# Mutating a minibinder against a bacterial response regulator receiver protein

The target was a bacterial response regulator receiver protein, possibly a single domain of it.

Target sequence: MPGDILVVDDEPSMLDLLKKIFEDEGYNVVTASNAYEAIKATHKNNFYVIYLDLNMPDTNGVELCRKIREKNQFAWITAITGARSLFEINECREAGFDDYYTKPFDIEVILGNTEKAFARIERWKLSK

Starting binder: PSEEMRRLLEELERKIRELAKKYGIEGGPELMSAVIQYIYYIARKKPSKRAEKLFNFLLELMSKHMPPEKAEKFLKEALEIFREVMKKRDR

Co-folded model of the target and the binder:
Amino acid sequence: MPGDILVVDDEPSMLDLLKKIFEDEGYNVVTASNAYEAIKATHKNNFYVIYLDLNMPDTNGVELCRKIREKNQFAWITAITGARSLFEINECREAGFDDYYTKPFDIEVILGNTEKAFARIERWKLSK
Amino acid sequence: PSEEMRRLLEELERKIRELAKKYGIEGGPELMSAVIQYIYYIARKKPSKRAEKLFNFLLELMSKHMPPEKAEKFLKEALEIFREVMKKRDR
Repeated sequence: MPGDILVVDDEPSMLDLLKKIFEDEGYNVVTASNAYEAIKATHKNNFYVIYLDLNMPDTNGVELCRKIREKNQFAWITAITGARSLFEINECREAGFDDYYTKPFDIEVILGNTEKAFARIERWKLSK
Repeated sequence: PSEEMRRLLEELERKIRELAKKYGIEGGPELMSAVIQYIYYIARKKPSKRAEKLFNFLLELMSKHMPPEKAEKFLKEALEIFREVMKKRDR
């Protein structure tokens, strides 16, 4: 199954963690460490679930979400941000994020969010 | 998150960085974020296969920066720090 989940975070250890968590649950994971890699990945594959870190150097995570949304209205895009994030919840919603979590997050909550996101997308597909 | 939770997380980060300095750990902010994430998960859960897998995964990541015995000792102390800090949230 090509690219179930895209994870975007500039911290290699966080990418490794999230990749491990999702792969252990049977998901196919693509990682990106910056906006360029994220956009490149979205041109290669249609992701249904995307996790974006808002606090990346040289990357505006909100603007990245807007860019992804230009060509993908179906993906469930969740913001993940550090405790000192400058981004407001309303700003994230206006950019097209579907959900928002702060670090550190509960791994079980992230897995539940992912499961619900895929279930919602499956309902969307079936309603066609 | 609540203002209280933010304050507690800031205190946790400060104490973990102090512990890392005590251990001479050069891993810096990148490694500390992952440590805090794992400790936050492990400290809140009963023992489980997922918790065990993630603990061992974190040990593997840290072993790139220090001997495994040292990494394990550091993580156990970091867990105790987390538990101490979270007692302040009481209720």

Every structure and binding effect described here was predicted by computation, and none was measured.

## Trial 1: Gln37Val

We began at Gln37, in the binder's second helix. The starting design, our first baseline, had no reliable placement on the target, so this glutamine had no known partners. Valine was predicted to be harmful. The mutant could not be placed reliably either, leaving no contacts to explain why.

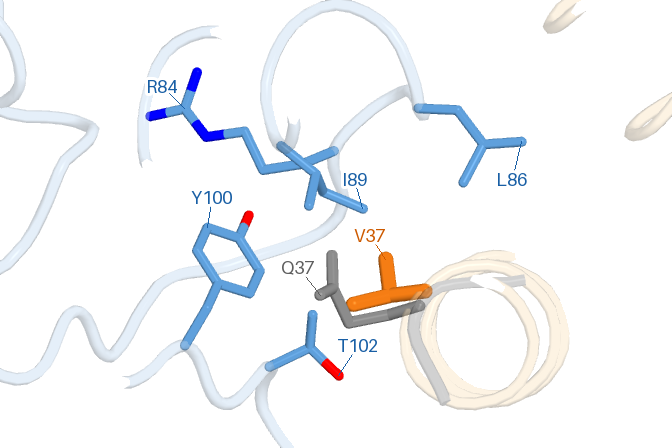
Gln37Val near target Arg84, Tyr100 and Thr102, with the old binder overlaid on the new pose, the old side chain gray, the new one orange and target residues blue. In every panel, a dashed line is a polar contact in that particular model; some don't hold up in repeat predictions, and the text doesn't count them.

## Trial 2: Pro1Met/Glu30Ser

Next came the binder's N-terminal proline and a glutamate in helix 2, neither with known partners. The double mutant scored above the baseline and replaced it.

Now we had a pose. Ser30 rested against target Glu11 and hydrogen-bonded to the backbone of target Ser13, while Met1 grazed target Thr102 and Pro104. Removing a negative charge near Glu11 may have helped, but this trial could not separate the two mutations.

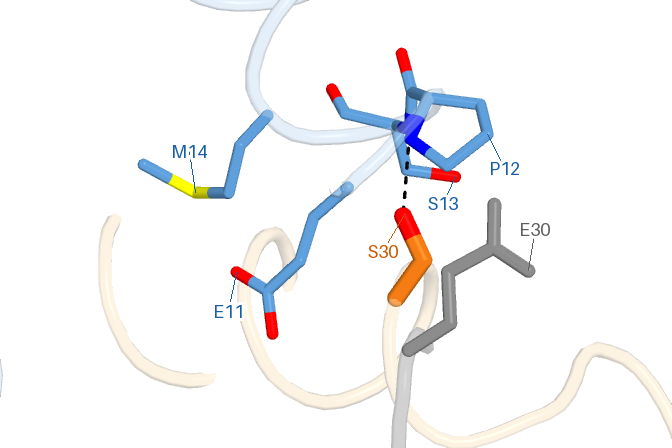
Glu30Ser beside target Glu11, Pro12, Ser13 and Met14.

## Trial 3: Met1Tyr

What about an aromatic ring in place of that methionine, which only brushed target Thr102 and Pro104? Tyrosine was expected to reduce affinity, and the pose became uncertain. Such light contacts offered little explanation.

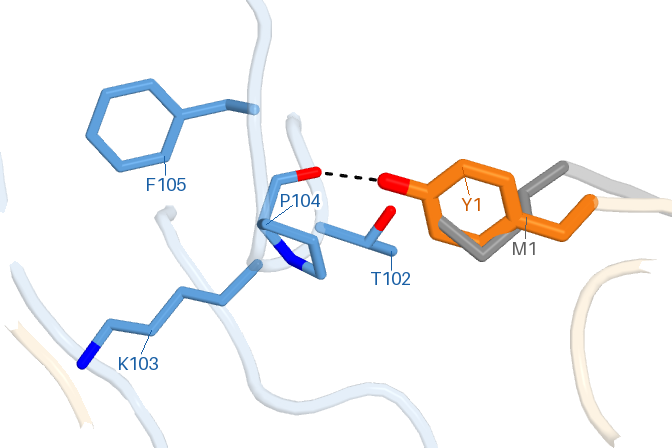
Met1Tyr with target Thr102, Lys103, Pro104 and Phe105.

## Trial 4: Gln37Val

Here the first mutation returned in a new background. Gln37 now lay against target Met14, Leu17, Pro104 and Phe105, hydrogen-bonding to the Phe105 backbone. By the model, the mutant was far more likely to bind, and it became the baseline.

Val37 packed against target Phe105 and Ile107, and the binder shifted. Its Leu9, Glu13 and Ser33 reached target Asp106, Pro104 and Lys103, respectively, while hydrogen bonds to target Glu11 and Ser13 disappeared. A compact hydrocarbon probably suited this greasy patch better than a polar amide. Notice that the same mutation had opposite effects in two backgrounds.

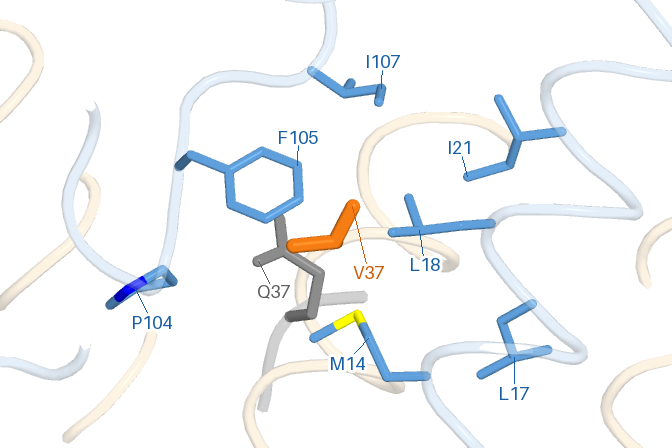
Gln37Val among target Met14, Leu17, Pro104, Phe105 and Ile107.

## Trial 5: Phe55Tyr

This mutation added a hydroxyl to Phe55, a helix 3 residue with no consistent target contact. It was predicted to be very harmful. Tyr55 made no consistent contact either, yet the binder moved, giving up the contacts its Leu9, Glu13 and Ser33 had just gained. Perhaps the hydroxyl disturbed the binder's own packing.

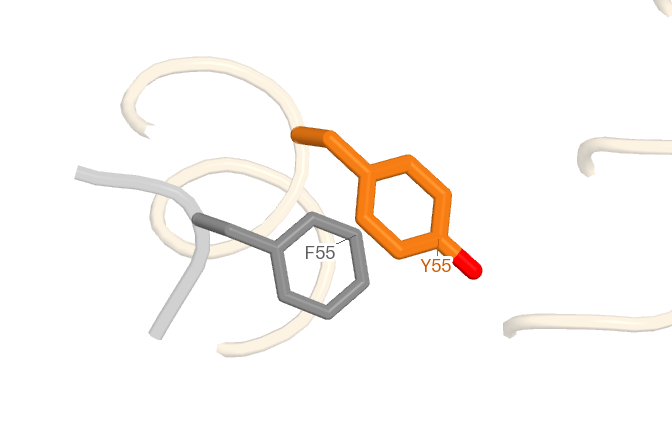
Phe55Tyr, with no target residue close enough to draw.

## Trial 6: Val37Asp/Tyr40His

In helix 2, Val37 touched target Phe105 and Ile107, while Tyr40 lay along target Asp106, Ile107 and Glu108 and hydrogen-bonded to Asp106. Together, the mutations scored far below the baseline, with no dependable pose. Burying a carboxylate in a hydrophobic patch is usually costly, though the histidine may also have contributed.

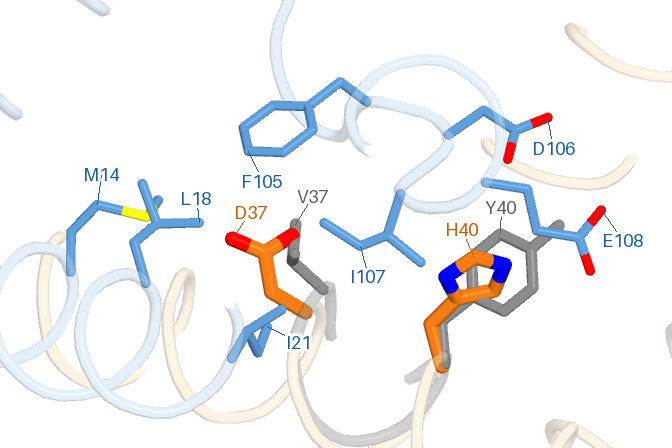
Val37Asp/Tyr40His overlaid on the baseline pose, near target Phe105, Asp106, Ile107 and Glu108.

## Trial 7: Ser30Glu

Ser30, which rested on target Glu11, was changed back to glutamate. Affinity was expected to fall sharply, and the model no longer settled on a placement. Repulsion from Glu11, or simply the extra length, could account for that. This time position 30 changed alone, so the serine mattered, at least in this background.

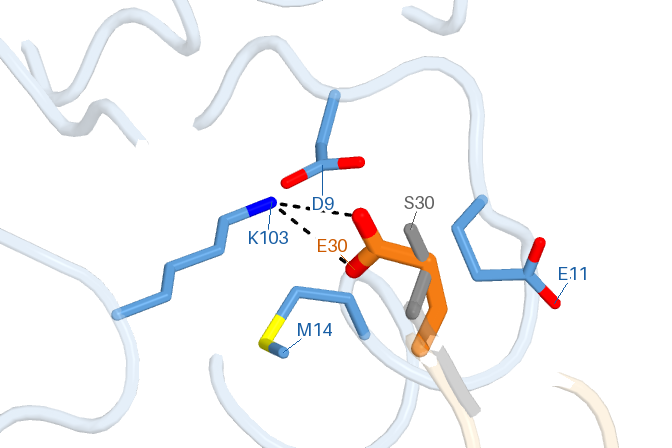
Ser30Glu near target Asp9, Glu11, Met14 and Lys103.

## Trial 8: Tyr41Glu

Tyr41, in helix 2, touched target Ile21, Ile107 and Leu111, and both packed against and hydrogen-bonded to target Asp24 and Glu25. With glutamate there, the model found binding far less likely and gave no trustworthy pose. The mutation removed a ring and a hydrogen-bond donor, and presumably pushed an acid toward two others.

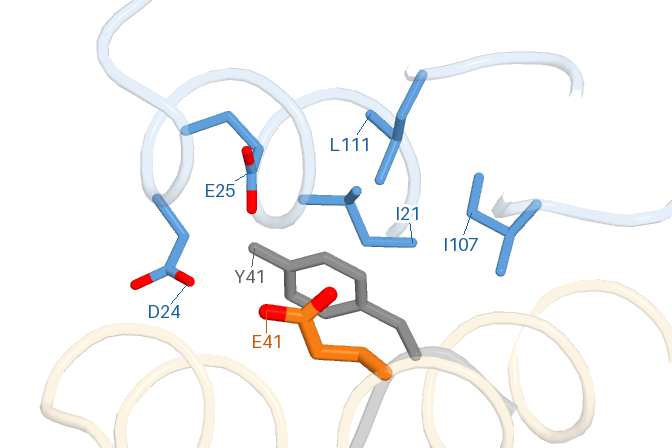
Tyr41Glu overlaid on the baseline pose, with target Ile21, Asp24, Glu25, Ile107 and Leu111.

## Trial 9: Leu54Val

In helix 3, Leu54 leaned on target Lys20 and Asp24. Shortening it to valine was predicted to do substantial harm, and the placement became unreliable. Charged side chains have hydrocarbon stems that a leucine can cover. Valine may have fallen short of them, and it also favors helices less.

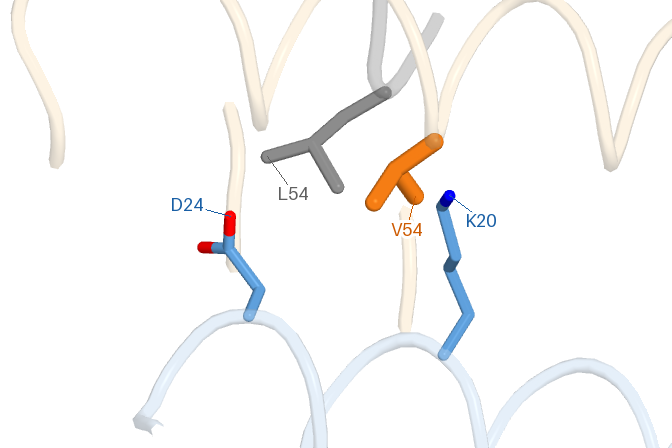
Leu54Val overlaid on the baseline pose, beside target Lys20 and Asp24.

## Trial 10: Tyr41Leu

Back at Tyr41, leucine offered a purely hydrophobic side chain where the tyrosine had met both nonpolar and acidic target residues. It scored far below the baseline and yielded no clear pose. Hydrophobicity alone was apparently insufficient: leucine has less reach and cannot hydrogen-bond to target Asp24 or Glu25.

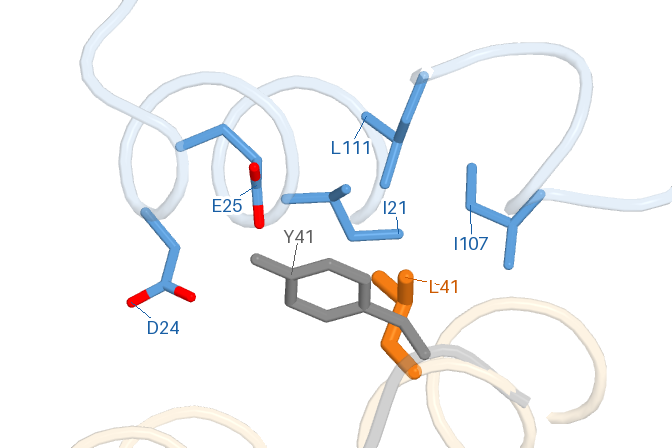
Tyr41Leu overlaid on the baseline pose, with target Ile21, Asp24, Glu25, Ile107 and Leu111.

## Trial 11: Tyr41Arg

Arginine brought a positive charge to the same position, where tyrosine hydrogen-bonded to target Asp24 and Glu25. A large loss of affinity was expected, again without a reliable pose. Arginine could in principle pair with those acids, but probably made a poor substitute for the ring against target Ile21, Ile107 and Leu111.

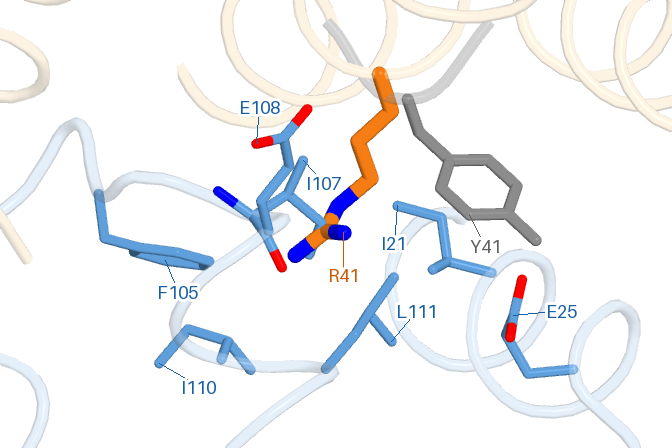
Tyr41Arg overlaid on the baseline pose, near target Ile21, Glu25, Ile107, Glu108 and Leu111.

## Trial 12: Leu9Lys

We turned to helix 1, where Leu9 packed against target Phe105 and Asp106. The lysine mutant was much less likely to bind, by the model. Lys9 touched target Pro104 and hydrogen-bonded to its backbone and to target Thr102, while binder Arg44 left target Glu108. The new hydrogen bonds apparently did not repay the lost leucine packing.

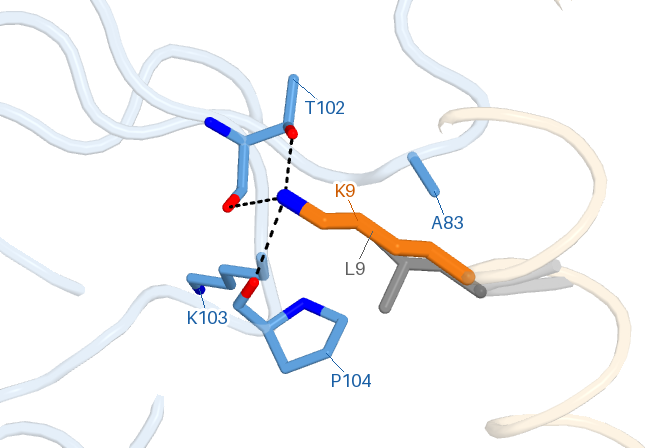
Leu9Lys near target Thr102, Lys103 and Pro104, with the old binder overlaid on the new pose.

## Trial 13: Val37Thr

Threonine kept the shape of Val37, which sat on target Phe105 and Ile107, but swapped a methyl for a hydroxyl. The change was predicted to be strongly harmful.

Thr37 touched target Leu17 and Phe105 instead, and the binder shifted. Its Arg44 gained a salt bridge to target Asp106, but its Leu9 stopped packing there and its Tyr40 lost its hydrogen bond. As with glutamine, polarity seemed ill suited to this patch.

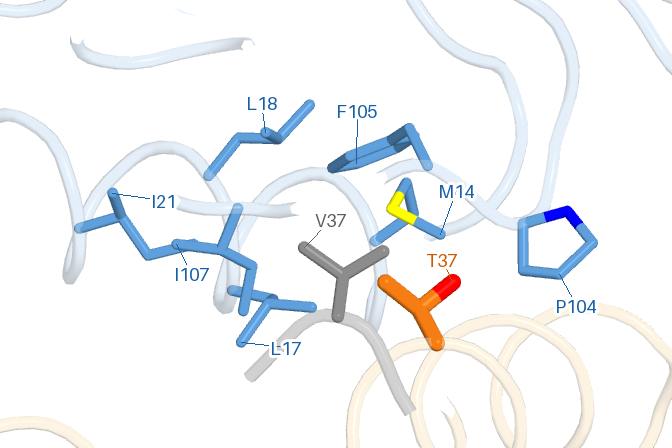
Val37Thr among target Leu17, Pro104, Phe105 and Ile107.

## Trial 14: Ala34Asn

Ala34, in helix 2, lay against target Ser13 and Met14. Asparagine scored far below it, leaving the pose unresolved. An alanine in contact often marks a close approach, and there was probably no room for a larger, polar group.

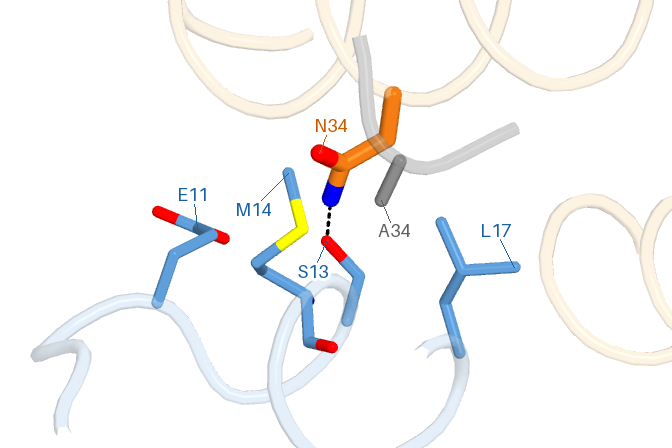
Ala34Asn near target Glu11, Ser13, Met14 and Leu17.

## Trial 15: Tyr40Lys

Tyr40 ran along target Asp106, Ile107 and Glu108, with a hydrogen bond to Asp106. Lysine was expected to enhance affinity, and this mutant became the baseline.

Lys40 still packed against Asp106 and Ile107, and it formed salt bridges with both Asp106 and Glu108. Its stem probably preserved useful packing while its charge complemented the acids. Elsewhere on the binder, Glu10 reached target Pro104, Glu13 loosened from it, and Ser33 left target Lys103.

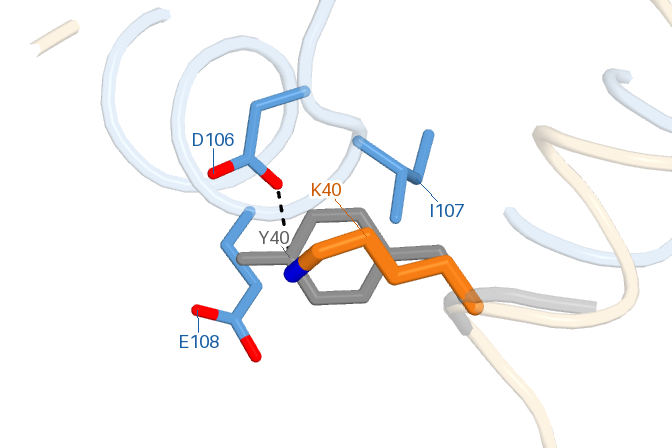
Tyr40Lys beside target Asp106, Ile107 and Glu108.

## Trial 16: Leu58Met

Leu58, in helix 3, packed against target Leu17. Methionine, similarly hydrophobic but more flexible, made binding far less likely by the model. It still touched Leu17, but binder Arg6 lost its hydrogen bond to target Thr102, and binder Lys40 stopped packing on target Asp106. The local contact did not explain so large an effect.

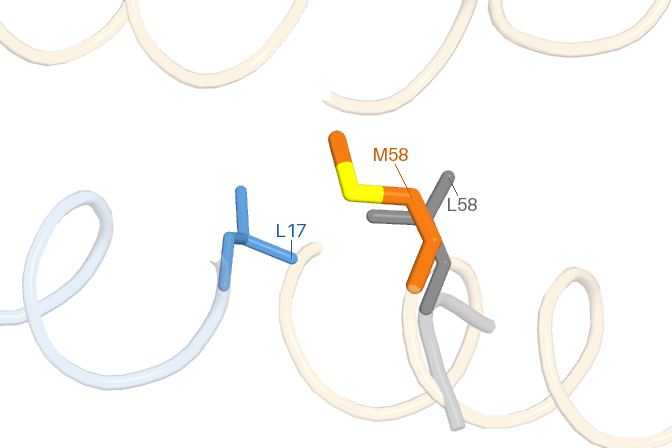
Leu58Met beside target Leu17.

## Trial 17: Ile39Val

This mutation trimmed one carbon from Ile39, a helix 2 residue with no lasting target contact. The prediction was that it did considerable harm. Val39 also stayed clear of the target, yet binder Met1 and Lys40 lost their packing on target Asp106, and binder Arg6 its bond to target Thr102. The isoleucine may have braced the binder's helices from within.

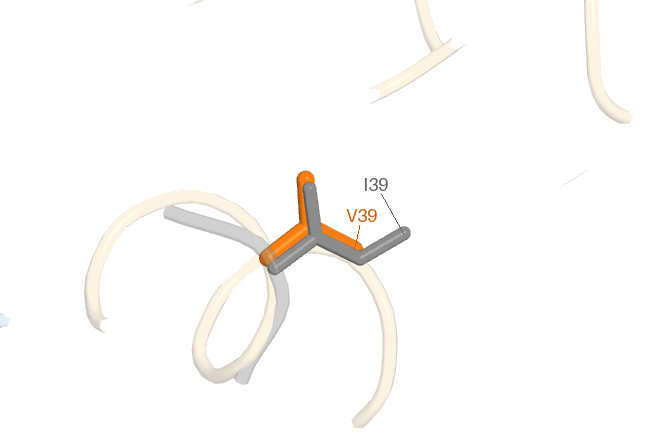
Ile39Val, with no target residue close enough to draw.

## Trial 18: Glu13Ile

Glu13, in helix 1, only skimmed target Pro104. The isoleucine mutant scored below the baseline. Ile13 did pack on Pro104, as did binder Ser33 and Ile36, and binder Arg89 gained a salt bridge to target Glu108. However, binder Met1, Arg6 and Leu9 lost contacts with target Asp106, Thr102 and Pro104, respectively. Those losses may have outweighed the gains.

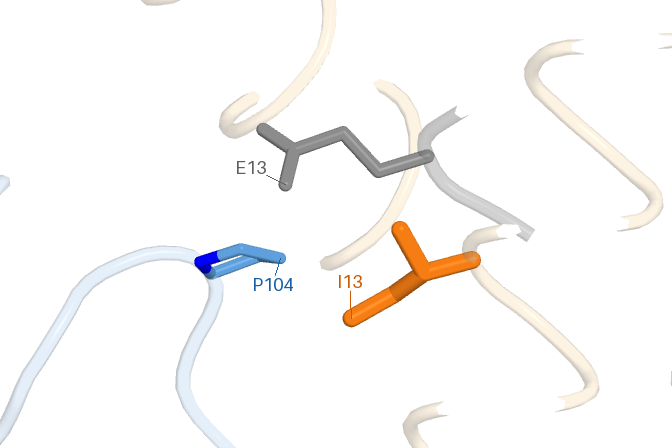
Glu13Ile beside target Pro104.

## Trial 19: Tyr41Phe/Arg44Tyr

This pair removed the Tyr41 hydroxyl, which bonded to target Asp24 and Glu25, and replaced Arg44, which lightly touched target Glu25, Glu108 and Leu111. It was expected to reduce affinity greatly, and no credible pose emerged. Losing the hydrogen bonds was a plausible cause, but so was trading a positive charge for a ring beside acids.

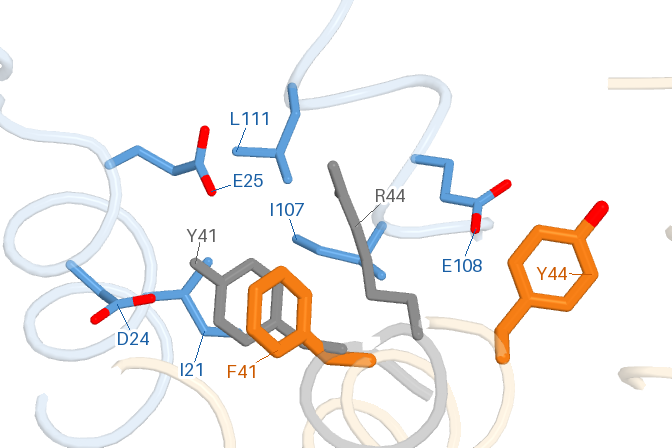
Tyr41Phe/Arg44Tyr overlaid on the baseline pose, near target Asp24, Glu25, Glu108 and Leu111.

## What this target wants from a binder

The best design came from trial 15 and carried Pro1Met/Glu30Ser/Gln37Val/Tyr40Lys. It scored far above the start, with a confidently predicted interface.

Final binder: MSEEMRRLLEELERKIRELAKKYGIEGGPSLMSAVIVYIKYIARKKPSKRAEKLFNFLLELMSKHMPPEKAEKFLKEALEIFREVMKKRDR

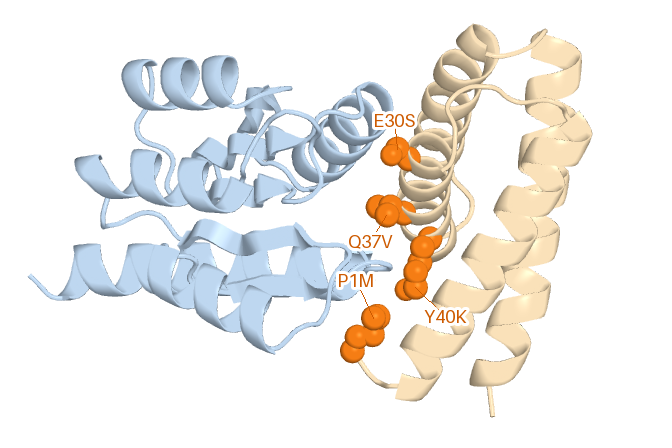
The whole final complex, with the target pale blue, the binder pale orange and the side chains that differ from the start as orange spheres.

The predictions favored hydrophobic packing bordered by positive charge. On binder helix 2, that meant nonpolar Val37 against target Phe105 and Ile107, and Tyr41 spanning target Ile21, Ile107 and Leu111 while hydrogen-bonding to Asp24 and Glu25. Small side chains, binder Ser30 and Ala34, suited the approach to target Glu11, Ser13 and Met14.

On either side, binder Leu9 met target Pro104 and Asp106, and binder Leu54 and Leu58 covered target Lys20 and Leu17. Binder Tyr38, Phe57 and Leu61 also packed on Leu17, though they were never mutated. At the acidic rim, lysine at binder position 40 was favored for target Asp106 and Glu108, while the untested binder Lys45 and Arg50 paired with target Asp24.

The predictions argued against polar groups at binder position 37, an acid at 30, bulk at 34 and replacing Tyr41. They also disfavored swapping out the leucines at 9, 54 and 58, and even conservative changes to binder Ile39 and Phe55, which made no steady contact with the target.